The target is a lasso peptide biosynthesis PqqD family chaperone from Actinomycetes, possibly a single domain of it.

Target sequence: MKQNDQTGATRFSRASTEYGDVVLDEKKGKYWHLNETATLVLTIFQQGGNHESAVSKLVAEYNVDAATAQVDVTVLYDQLQKVGLI

Starting antibody Fv, numbered sequentially along each chain: VH: EVQLVESGGGLVQPGGSLRLSCAASGFTFSYADFHWVRQAPGKGLEWVARINDSGSKTRYADSVKGRFTISADTSKNTAYLQMNSLRAEDTAVYYCARDDADSILSGGILHYWGQGTLVTVSS VL: DIQMTQSPSSLSASVGDRVTITCRASQDIYHYRIYPLAWYQQKPGKAPKLLIYWASELESGVPSRFSGSGSGTDFTLTISSLQPEDFATYYCQQYGETPLTFGQGTKVEIK

Co-folded model of the target and the binder:
């Protein structure tokens, strides 16, 4: 079974920039430019982390409370899932 | 509805100081890069400064380095521009601008702009 | 620093005309398989409004008569059929590296 029939790493190209990551959907020709927070959270989910891991990381790295971070992780997860990056 | 509202502009003498604020509201995601862009009367757009979403990185145009300081308070969704040692050539409308964090697409793209605040540096 | 030069500085056109504005970068702005080049519209007394990003991607809510193209150092904004609300000043901008730089602007006026 070919991996190219499914969404995966070979369909998406990712490069780091000063402003975060650029992600290209090679098949659709669409671009996303993730800021540092979005990049961090994407990396956590791609490495098998969960919502609590992402929330804990945002609280530790940014000056935000846990309730705010929980909302933000939910927003990011939904958007990342909608565009197929997770 | 998303908004950026600048405040703190006014008339100041050369050598003076002003602090501009940019209050963001209506965004569903708390983390964004903020920019200040200015436009002198009858002139084009000039990028001034940027702060990234974490606040860890700042960048400035050469014309303002050492005199202006950009900062942000993520908990208040507000960015600031501290302007010191003001000169006549700093006279401009100052816009804040922000990327579109609601679509997770950001990084130098100025999706949202405030209405601007006028800074006049004159004796 | 990357300097952006627009042409023309101003133009006069009638409703229904096809309008083309060019923008030249002082060096190639190709960056991670994209061109970080944006176009903005600004009307007097108003903030700029984003039209195009990544050289050719239309911002949500922008009419389809606007299009962007180009590569390397040469980029173009086209308005296929000019409307009364399109009389404004247009700016290109590179955002691939700091300092972010704008073209000097192109004023589109009614003929």
């Amino acid at each position: 079974m070919k991996q190219n029939d499914q969404t995966g790493a070979t369909r998406f190209s990712r490069a780091s920039t000063e402003y975060g990551d650029v992600v290209l959907d090679e098949k659709k020709g669409k671009y996303w430019h993730l800021n540092e927070t979005a990049t961090l959270v994407l990396t956590i989910f791609q490495q098998g982390g969960n919502h609590e891991s992402a929330v804990s990381k945002l609280v530790a790295e940014y000056n935000v409370d846990a309730a705010t971070a929980q909302v933000d992780v939910t927003v990011l997860y939904d958007q990342l899932q909608k565009v197929g990056l997770i | 509805e998303v908004q950026l509202v600048e405040s703190g502009g006014g008339l100041v003498q050369p050598g003076g100081s002003l602090r501009l604020s940019c209050a963001a509201s209506g965004f569903t995601f708390s983390y964004a890069d903020f920019h200040w862009v200015r436009q002198a009367p009858g002139k084009g757009l000039e990028w001034v400064a940027r702060i990234n979403d974490s606040g860890s990185k700042t960048r400035y145009a050469d014309s303002v380095k050492g005199r202006f300081t950009i900062s942000a308070d993520t908990s208040k969704n507000t960015a600031y521009l501290q302007m010191n040692s003001l000169r006549a050539e700093d006279t401009a409308v100052y816009y804040c601008a922000r990327d579109d964090a609601d679509s997770i697409l950001s990084g130098g793209i100025l999706h949202y702009w405030g209405q601007g605040t006028l800074v006049t540096v004159s004796s | 620093d990357i300097q952006m030069t627009q042409s023309p500085s101003s133009l006069s056109a009638s409703v229904g005309d096809r309008v083309t504005i060019t923008c030249r970068a002082s060096q190639d702005i190709y960056h991670y398989r994209i061109y970080p080049l944006a176009w903005y519209q600004q009307k007097p007394g108003k903030a700029p409004k984003l039209l195009i990003y990544w050289a050719s991607e239309l911002e949500s809510g922008v009419p389809s008569r606007f299009s962007g193209s180009g590569s390397g150092t040469d980029f173009t904004l086209t308005i296929s059929s000019l409307q009364p609300e399109d009389f404004a000043t247009y700016y290109c901008q590179q955002y691939g590296e700091t300092p972010l730089t704008f073209g000097q602007g192109t004023k589109v006026e009614i003929k």

All structures and effects on binding described here were computed, not measured.

## Candidate 1

Heavy Ile104Ala, in CDR-H3, left predicted affinity essentially unchanged from the starting design, which remained the incumbent. The isoleucine had rested against target Leu76 and Gln79. Alanine gave up these helical contacts but formed a main-chain hydrogen bond with target Asn35, which may have offset the loss.

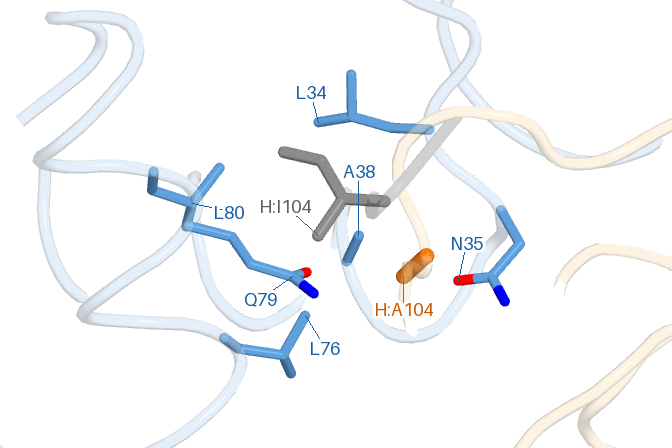
Heavy Ile104Ala near target Asn35, Leu76 and Gln79, with the old side chain in gray, the new one in orange and target residues in blue. Dashes in these pictures mark polar contacts in a single prediction; a bond that most other predictions lack is treated as absent in the text.

## Candidate 2

Heavy Arg50Phe with light Arg33Asn made no appreciable difference to predicted affinity and was not retained. In CDR-H2, phenylalanine preserved the arginine's contact with target Tyr19. In CDR-L1, asparagine lost a salt bridge to target Glu26 and a hydrogen bond to Ser13, and only grazed Leu24 and Tyr31. New contacts from heavy Ile104 to target His33 and Val83 may have compensated.

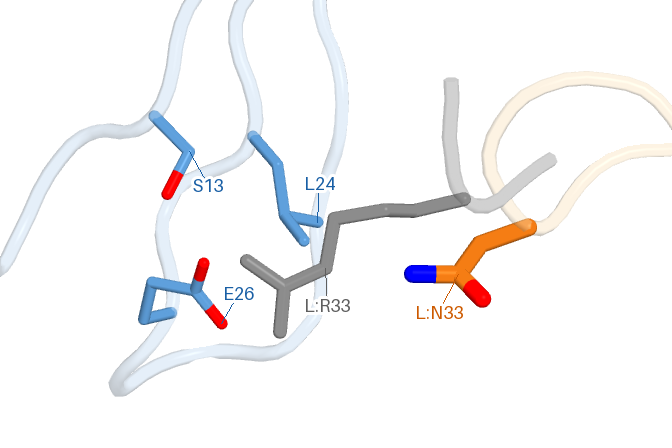
Light Arg33Asn beside target Ser13, Leu24 and Glu26.

## Candidate 3

Heavy Tyr31Asp and Ser56Val together gave a poorer predicted binder, and both were discarded. The CDR-H1 tyrosine had lain against target Thr37, Leu58, Tyr62, Val64 and Asp72, hydrogen bonding to Asp72 and, through its backbone, to Asn35. The CDR-H2 serine had only brushed target Glu36. The mutant could not be placed reliably, but exchanging a well-packed ring for a negative charge near target Asp72 seemed the likelier cause.

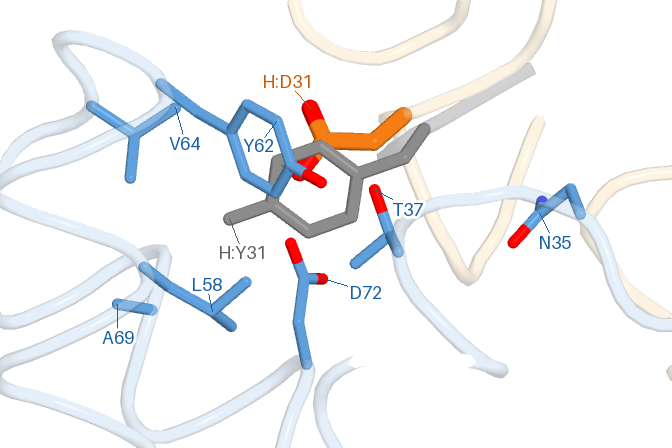
Heavy Tyr31Asp among target Thr37, Leu58, Tyr62, Val64 and Asp72.

## Candidate 4

When heavy Tyr31Asp was paired with heavy Ser30Tyr, predicted affinity fell sharply, and the incumbent stood. The serine had hydrogen bonded to target Asp72 through both side chain and backbone, so the pair altered adjacent CDR-H1 anchors on that residue. No dependable binding geometry emerged, and the share of each mutation was unresolved.

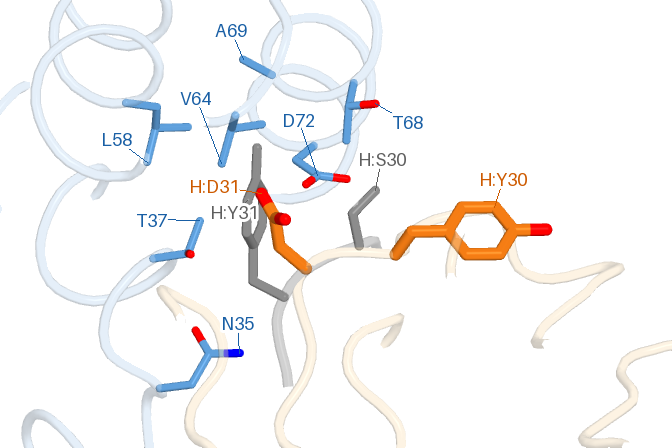
Heavy Tyr31Asp and Ser30Tyr near target Thr37, Val64, Thr68 and Asp72.

## Candidate 5

The combination of heavy Tyr31Gln and Asp53Lys was expected to reduce affinity greatly and was rejected. The CDR-H2 aspartate had hydrogen bonded to target Asn35 and Thr37 and to the backbone of Glu36 and Thr37, at the start of a helix. Lysine might seem a better neighbour for target Glu36, but it cannot accept such bonds, and glutamine removed the ring at heavy position 31. The modelled complex was too uncertain to show new contacts.

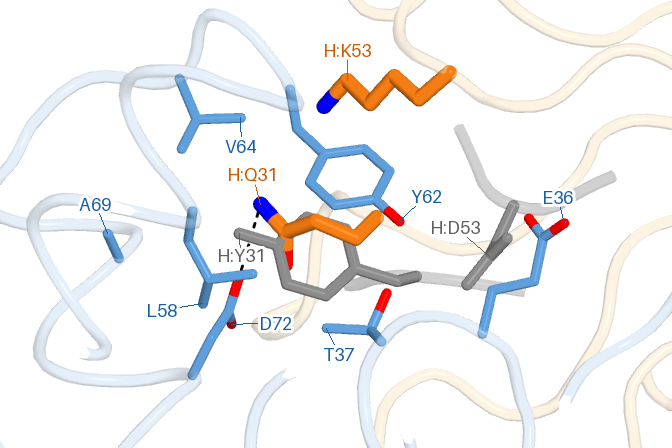
Heavy Tyr31Gln and Asp53Lys near target Glu36, Thr37, Tyr62 and Asp72.

## Candidate 6

Heavy Leu105Val produced an equivalent predicted binder and was not adopted. The CDR-H3 leucine had leaned on target Trp32, whereas the shorter valine scarcely reached Trp32 and His33. Light His31 meanwhile gained contact with target Thr17. The leucine's packing appeared to be dispensable.

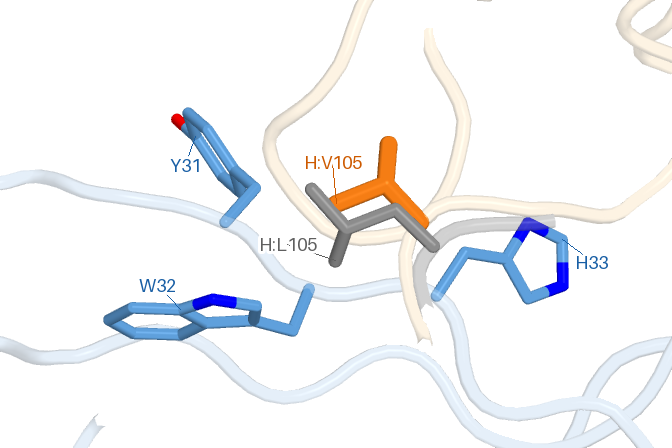
Heavy Leu105Val beside target Tyr31, Trp32 and His33.

## Candidate 7

With light Trp54Lys, in CDR-L2, predicted affinity held steady, and the tryptophan was kept. Lysine maintained the contact with target Tyr31, plausibly by laying its aliphatic stem along the ring. Elsewhere, heavy Arg50 and light Thr98 gained hydrogen bonds to target Glu18, while heavy Phe29 lost contact with Thr37.

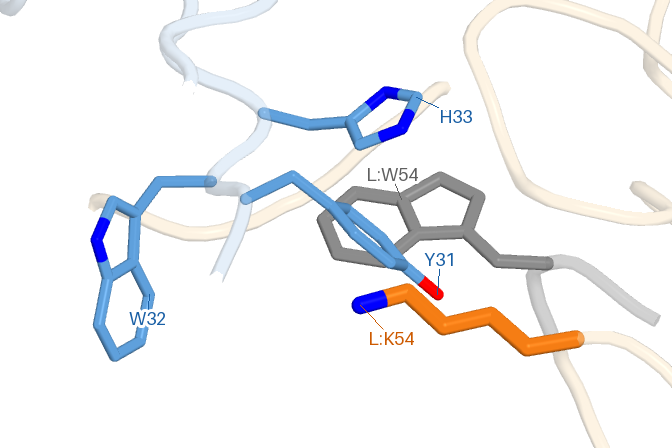
Light Trp54Lys beside target Tyr31, Trp32 and His33.

## Candidate 8

Heavy Asp33Ser plus Leu105Ile was expected to leave affinity about the same, so neither was carried forward. The CDR-H1 aspartate had only skimmed target Tyr19 and Asn35, and serine made no lasting contact. Isoleucine met target Trp32 as leucine had. Hydrogen bonds to target Asn35 were lost from heavy Tyr31 and Asp53 but gained from heavy Ile104, suggesting a roughly even exchange.

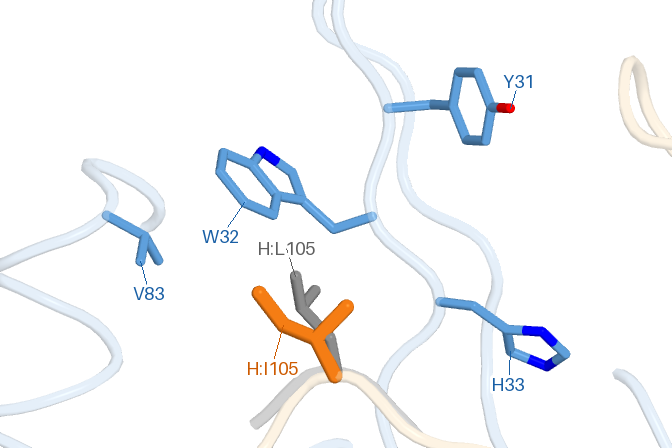
Heavy Leu105Ile near target Tyr31, Trp32, His33 and Val83.

## Candidate 9

Heavy Phe29Ile, in CDR-H1, was expected to enhance affinity greatly, and this candidate became the incumbent. Phenylalanine had touched target Thr37, Asp72 and Leu76, whereas isoleucine settled against Val75 and Leu76, a nonpolar helical patch suited to an aliphatic side chain.

The changes extended to CDR-H3, where heavy Ile104 gained packing against target Trp32 and a main-chain hydrogen bond with His33, and heavy Ser106 reached target Asn35. Heavy Tyr31 lost its contact with target Leu58 and its hydrogen bond to Asp72, and heavy Asp102 lost its bond to target Gln79. The smaller residue may have let both loops seat more favorably.

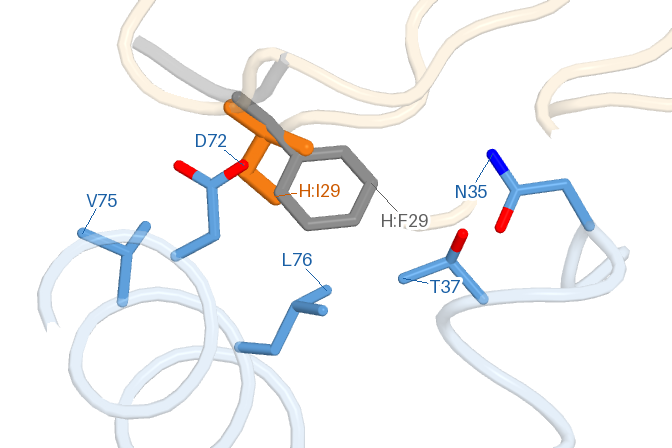
Heavy Phe29Ile near target Thr37, Asp72, Val75 and Leu76.

## Candidate 10

Heavy Asp53His with light Arg33Met lowered predicted affinity relative to the new incumbent and was set aside. Histidine still hydrogen bonded to target Glu36 and Thr37 and reached Tyr62, but reproduced only part of the aspartate's network. Methionine lost the salt bridge to target Glu26 and a backbone bond to target Tyr31. Since a candidate carrying light Arg33Asn had been neutral, suspicion fell mainly on the histidine.

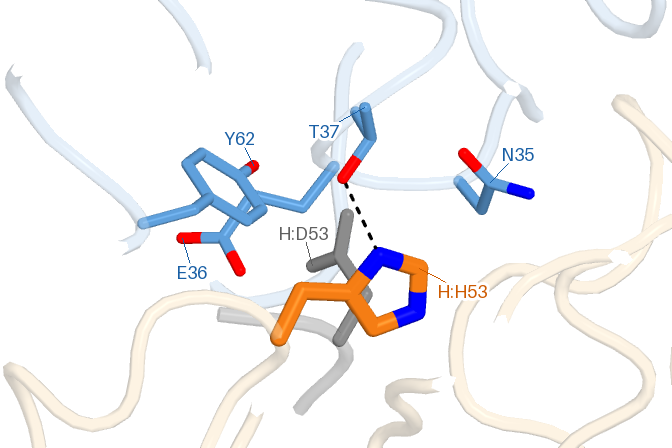
Heavy Asp53His among target Asn35, Glu36, Thr37 and Tyr62.

## Candidate 11

Light His31Trp, in CDR-L1, yielded a poorer predicted binder and was dropped. Histidine had made no persistent contact, while tryptophan lay against target Thr17, Val22 and His33. The neighbouring light Tyr32 lost its contact with target Thr17, hinting at competition for space, but the contacts did not clearly explain the decline.

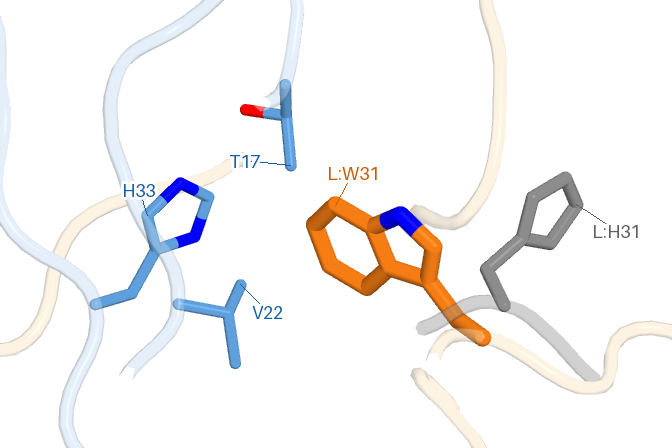
Light His31Trp against target Thr17, Val22 and His33.

## Candidate 12

On introducing heavy Ile29Leu and Ile104Phe, predicted affinity rose, and both mutations passed into the incumbent. Leucine kept target Val75 and Leu76 and added Asp72. Phenylalanine retained the isoleucine's contacts with target Trp32, Leu34, Gln79 and Leu80, and its main-chain bond to His33, while extending to Ala38, Leu76 and Val83.

The ring apparently filled a largely hydrophobic pocket between strand and helices more completely, although neither mutation was tested alone. Alanine had been tolerated at heavy position 104 in the starting design, but the isoleucine there had engaged less of this pocket.

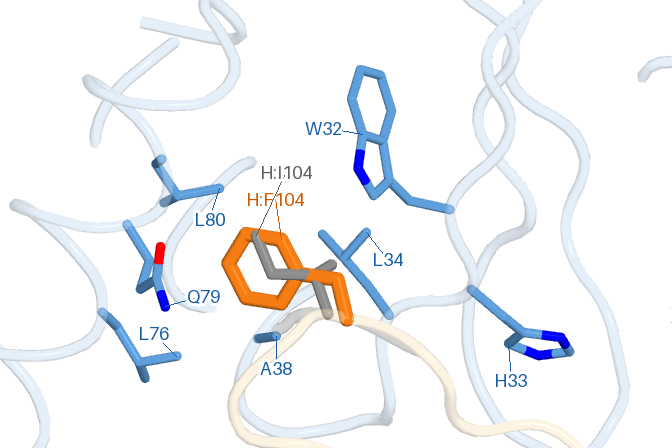
Heavy Ile104Phe among target Trp32, Leu34, Ala38, Leu76, Gln79 and Leu80.

## Candidate 13

Heavy Ser106Lys, in CDR-H3, made a much poorer predicted binder and was not kept. Serine had fitted against target His33 and Asn35 and shared a main-chain hydrogen bond with His33. Lysine retained only a glancing contact with His33, and heavy Asn52, Ser56 and Lys57 also lost interactions. The long, charged side chain probably could not fit where the loop ran close to the target strand.

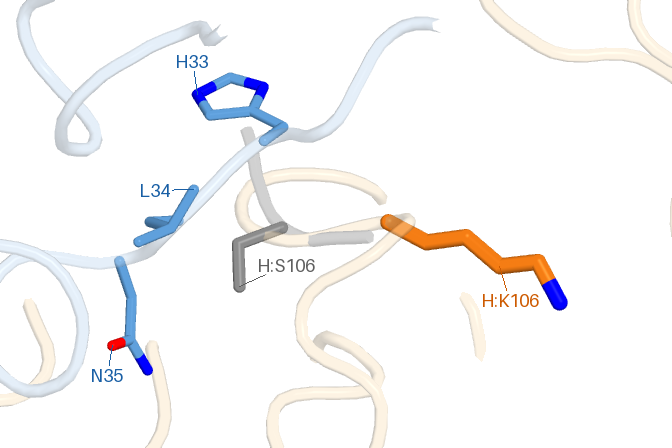
Heavy Ser106Lys beside target His33, Leu34 and Asn35.

## Candidate 14

Heavy Tyr31Phe raised predicted affinity and was incorporated into the incumbent. The ring stayed against target Thr37, Val64 and Asp72, though no longer Tyr62. Its backbone kept the hydrogen bond to target Asn35 and gained one to Asp72, while heavy Ser30 lost its side-chain bond to Asp72.

The tyrosine side chain had already ceased to bond with target Asp72 in candidate 9, so removing the hydroxyl may have avoided burying an unpaired polar group. Unlike aspartate or glutamine, phenylalanine preserved the aromatic packing.

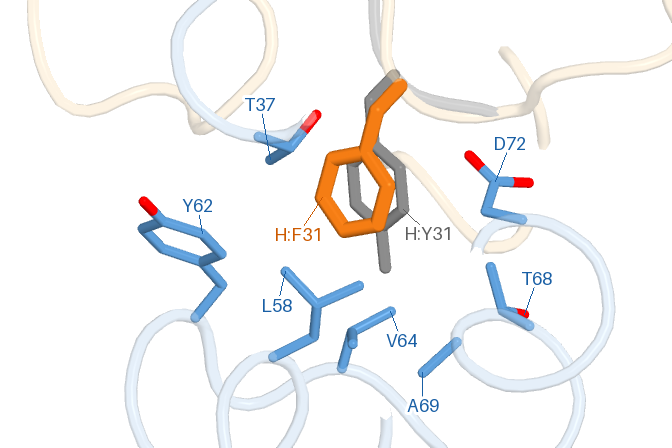
Heavy Tyr31Phe among target Thr37, Tyr62, Val64 and Asp72.

## Candidate 15

Light Tyr32Phe, in CDR-L1, was neutral for predicted affinity, and the tyrosine stayed. It had lain against target Ala15, Ser16, Thr17 and Val22 and hydrogen bonded to the Ser16 backbone. Phenylalanine lost that bond and shifted toward target Ser13 and Arg14, keeping Ala15 and Val22. The new packing may have balanced the loss.

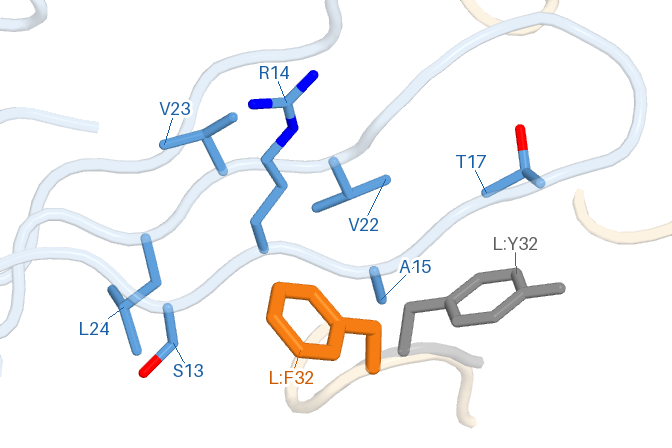
Light Tyr32Phe near target Ser13, Arg14, Ala15, Thr17 and Val22.

## Candidate 16

Predicted affinity was compared for heavy Asp53Leu and found to fall, leaving the incumbent in place. Leucine could not reproduce the aspartate's hydrogen bonds to target Asn35, Glu36 and Thr37, and held no stable contact. Heavy Ser54 and Ser56 also lost their bonds to target Glu36. The aspartate's network evidently outweighed any repulsion from that glutamate.

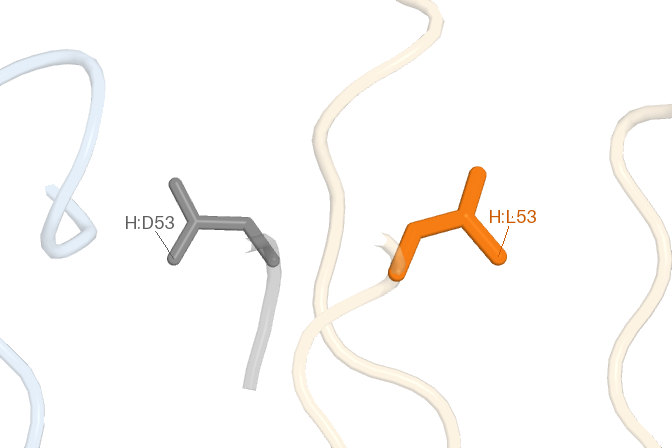
Heavy Asp53Leu, with the old binder superposed on the new pose and no target residue near enough to be drawn.

## Candidate 17

Heavy Thr28Leu, in CDR-H1, gave a comparable predicted binder and was not taken up. Both side chains touched target Val75. The larger leucine found no additional partner, which may explain why its greater hydrophobicity brought no benefit.

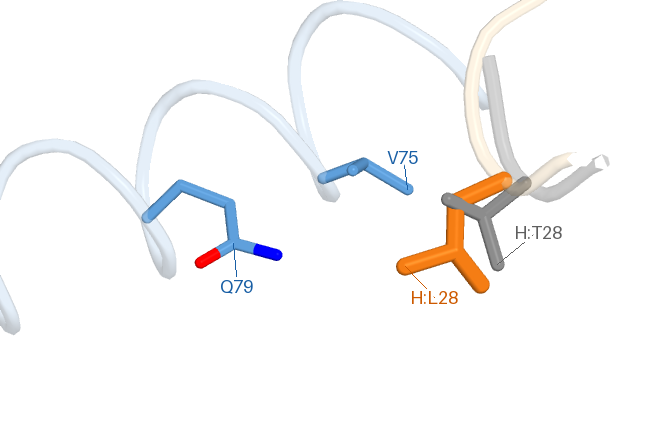
Heavy Thr28Leu beside target Val75 and Gln79.

## Candidate 18

Heavy Asp53His, this time alone, was expected to reduce affinity and was rejected. Histidine contacted target Glu36, Thr37 and Tyr62 and hydrogen bonded to Thr37, but lost the bonds to Asn35 and to the backbone of Glu36 and Thr37. Heavy Ser54 and Ser56 again released target Glu36, and heavy Phe31 lost its backbone bond to target Asp72. A compact carboxylate seemed better matched to the exposed backbone amides at the start of this helix.

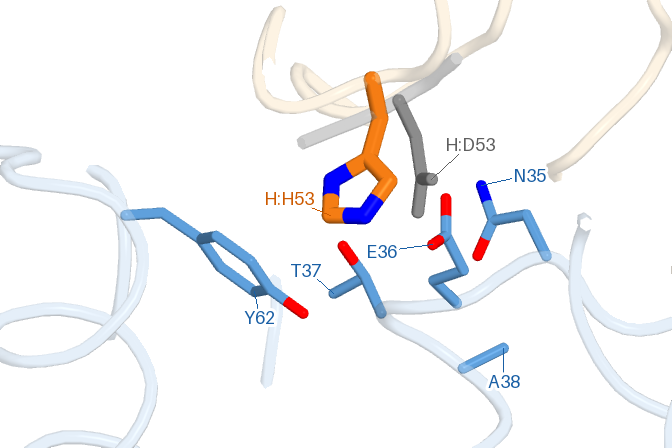
Heavy Asp53His near target Asn35, Glu36, Thr37 and Tyr62.

## Final design and target preferences

The best design was candidate 14, carrying heavy Phe29Leu, Tyr31Phe and Ile104Phe relative to the start, with the light chain unchanged. It was a far better predicted binder than the starting design, and its interface was modelled with confidence.

Final sequence: VH: EVQLVESGGGLVQPGGSLRLSCAASGFTLSFADFHWVRQAPGKGLEWVARINDSGSKTRYADSVKGRFTISADTSKNTAYLQMNSLRAEDTAVYYCARDDADSFLSGGILHYWGQGTLVTVSS VL: DIQMTQSPSSLSASVGDRVTITCRASQDIYHYRIYPLAWYQQKPGKAPKLLIYWASELESGVPSRFSGSGSGTDFTLTISSLQPEDFATYYCQQYGETPLTFGQGTKVEIK

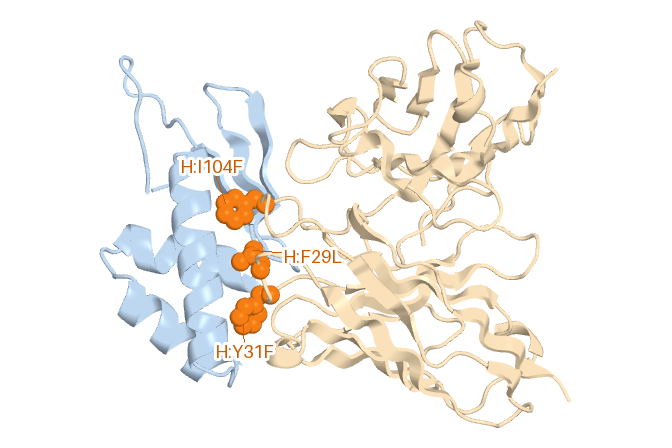
The final complex, with the target in pale blue, the binder in pale orange and side chains that differ from the start as orange spheres.

The predictions favored well-fitted nonpolar side chains at the main packing sites. Heavy position 29 suited isoleucine or leucine against target Val75 and Leu76. Heavy position 31 suited an aromatic ring, preferably phenylalanine, against target Thr37, Val64 and Asp72. Phenylalanine at heavy position 104, introduced alongside heavy Leu29, occupied the pocket lined by target Trp32, Leu34, Leu76, Leu80 and Val83.

They also favored small polar residues where the target offered its backbone: aspartate at heavy position 53 for target Asn35 to Thr37, and serine at heavy position 106 for target His33. Heavy positions 28 and 105 and light positions 32 and 54 tolerated the substitutions tried, without gain. The predictions argued against replacing heavy Asp53, even to remove its like charge beside target Glu36, and against aspartate or glutamine at heavy position 31, though these were tested only with other mutations. Lysine at heavy position 106 and tryptophan at light position 31 were also disfavored.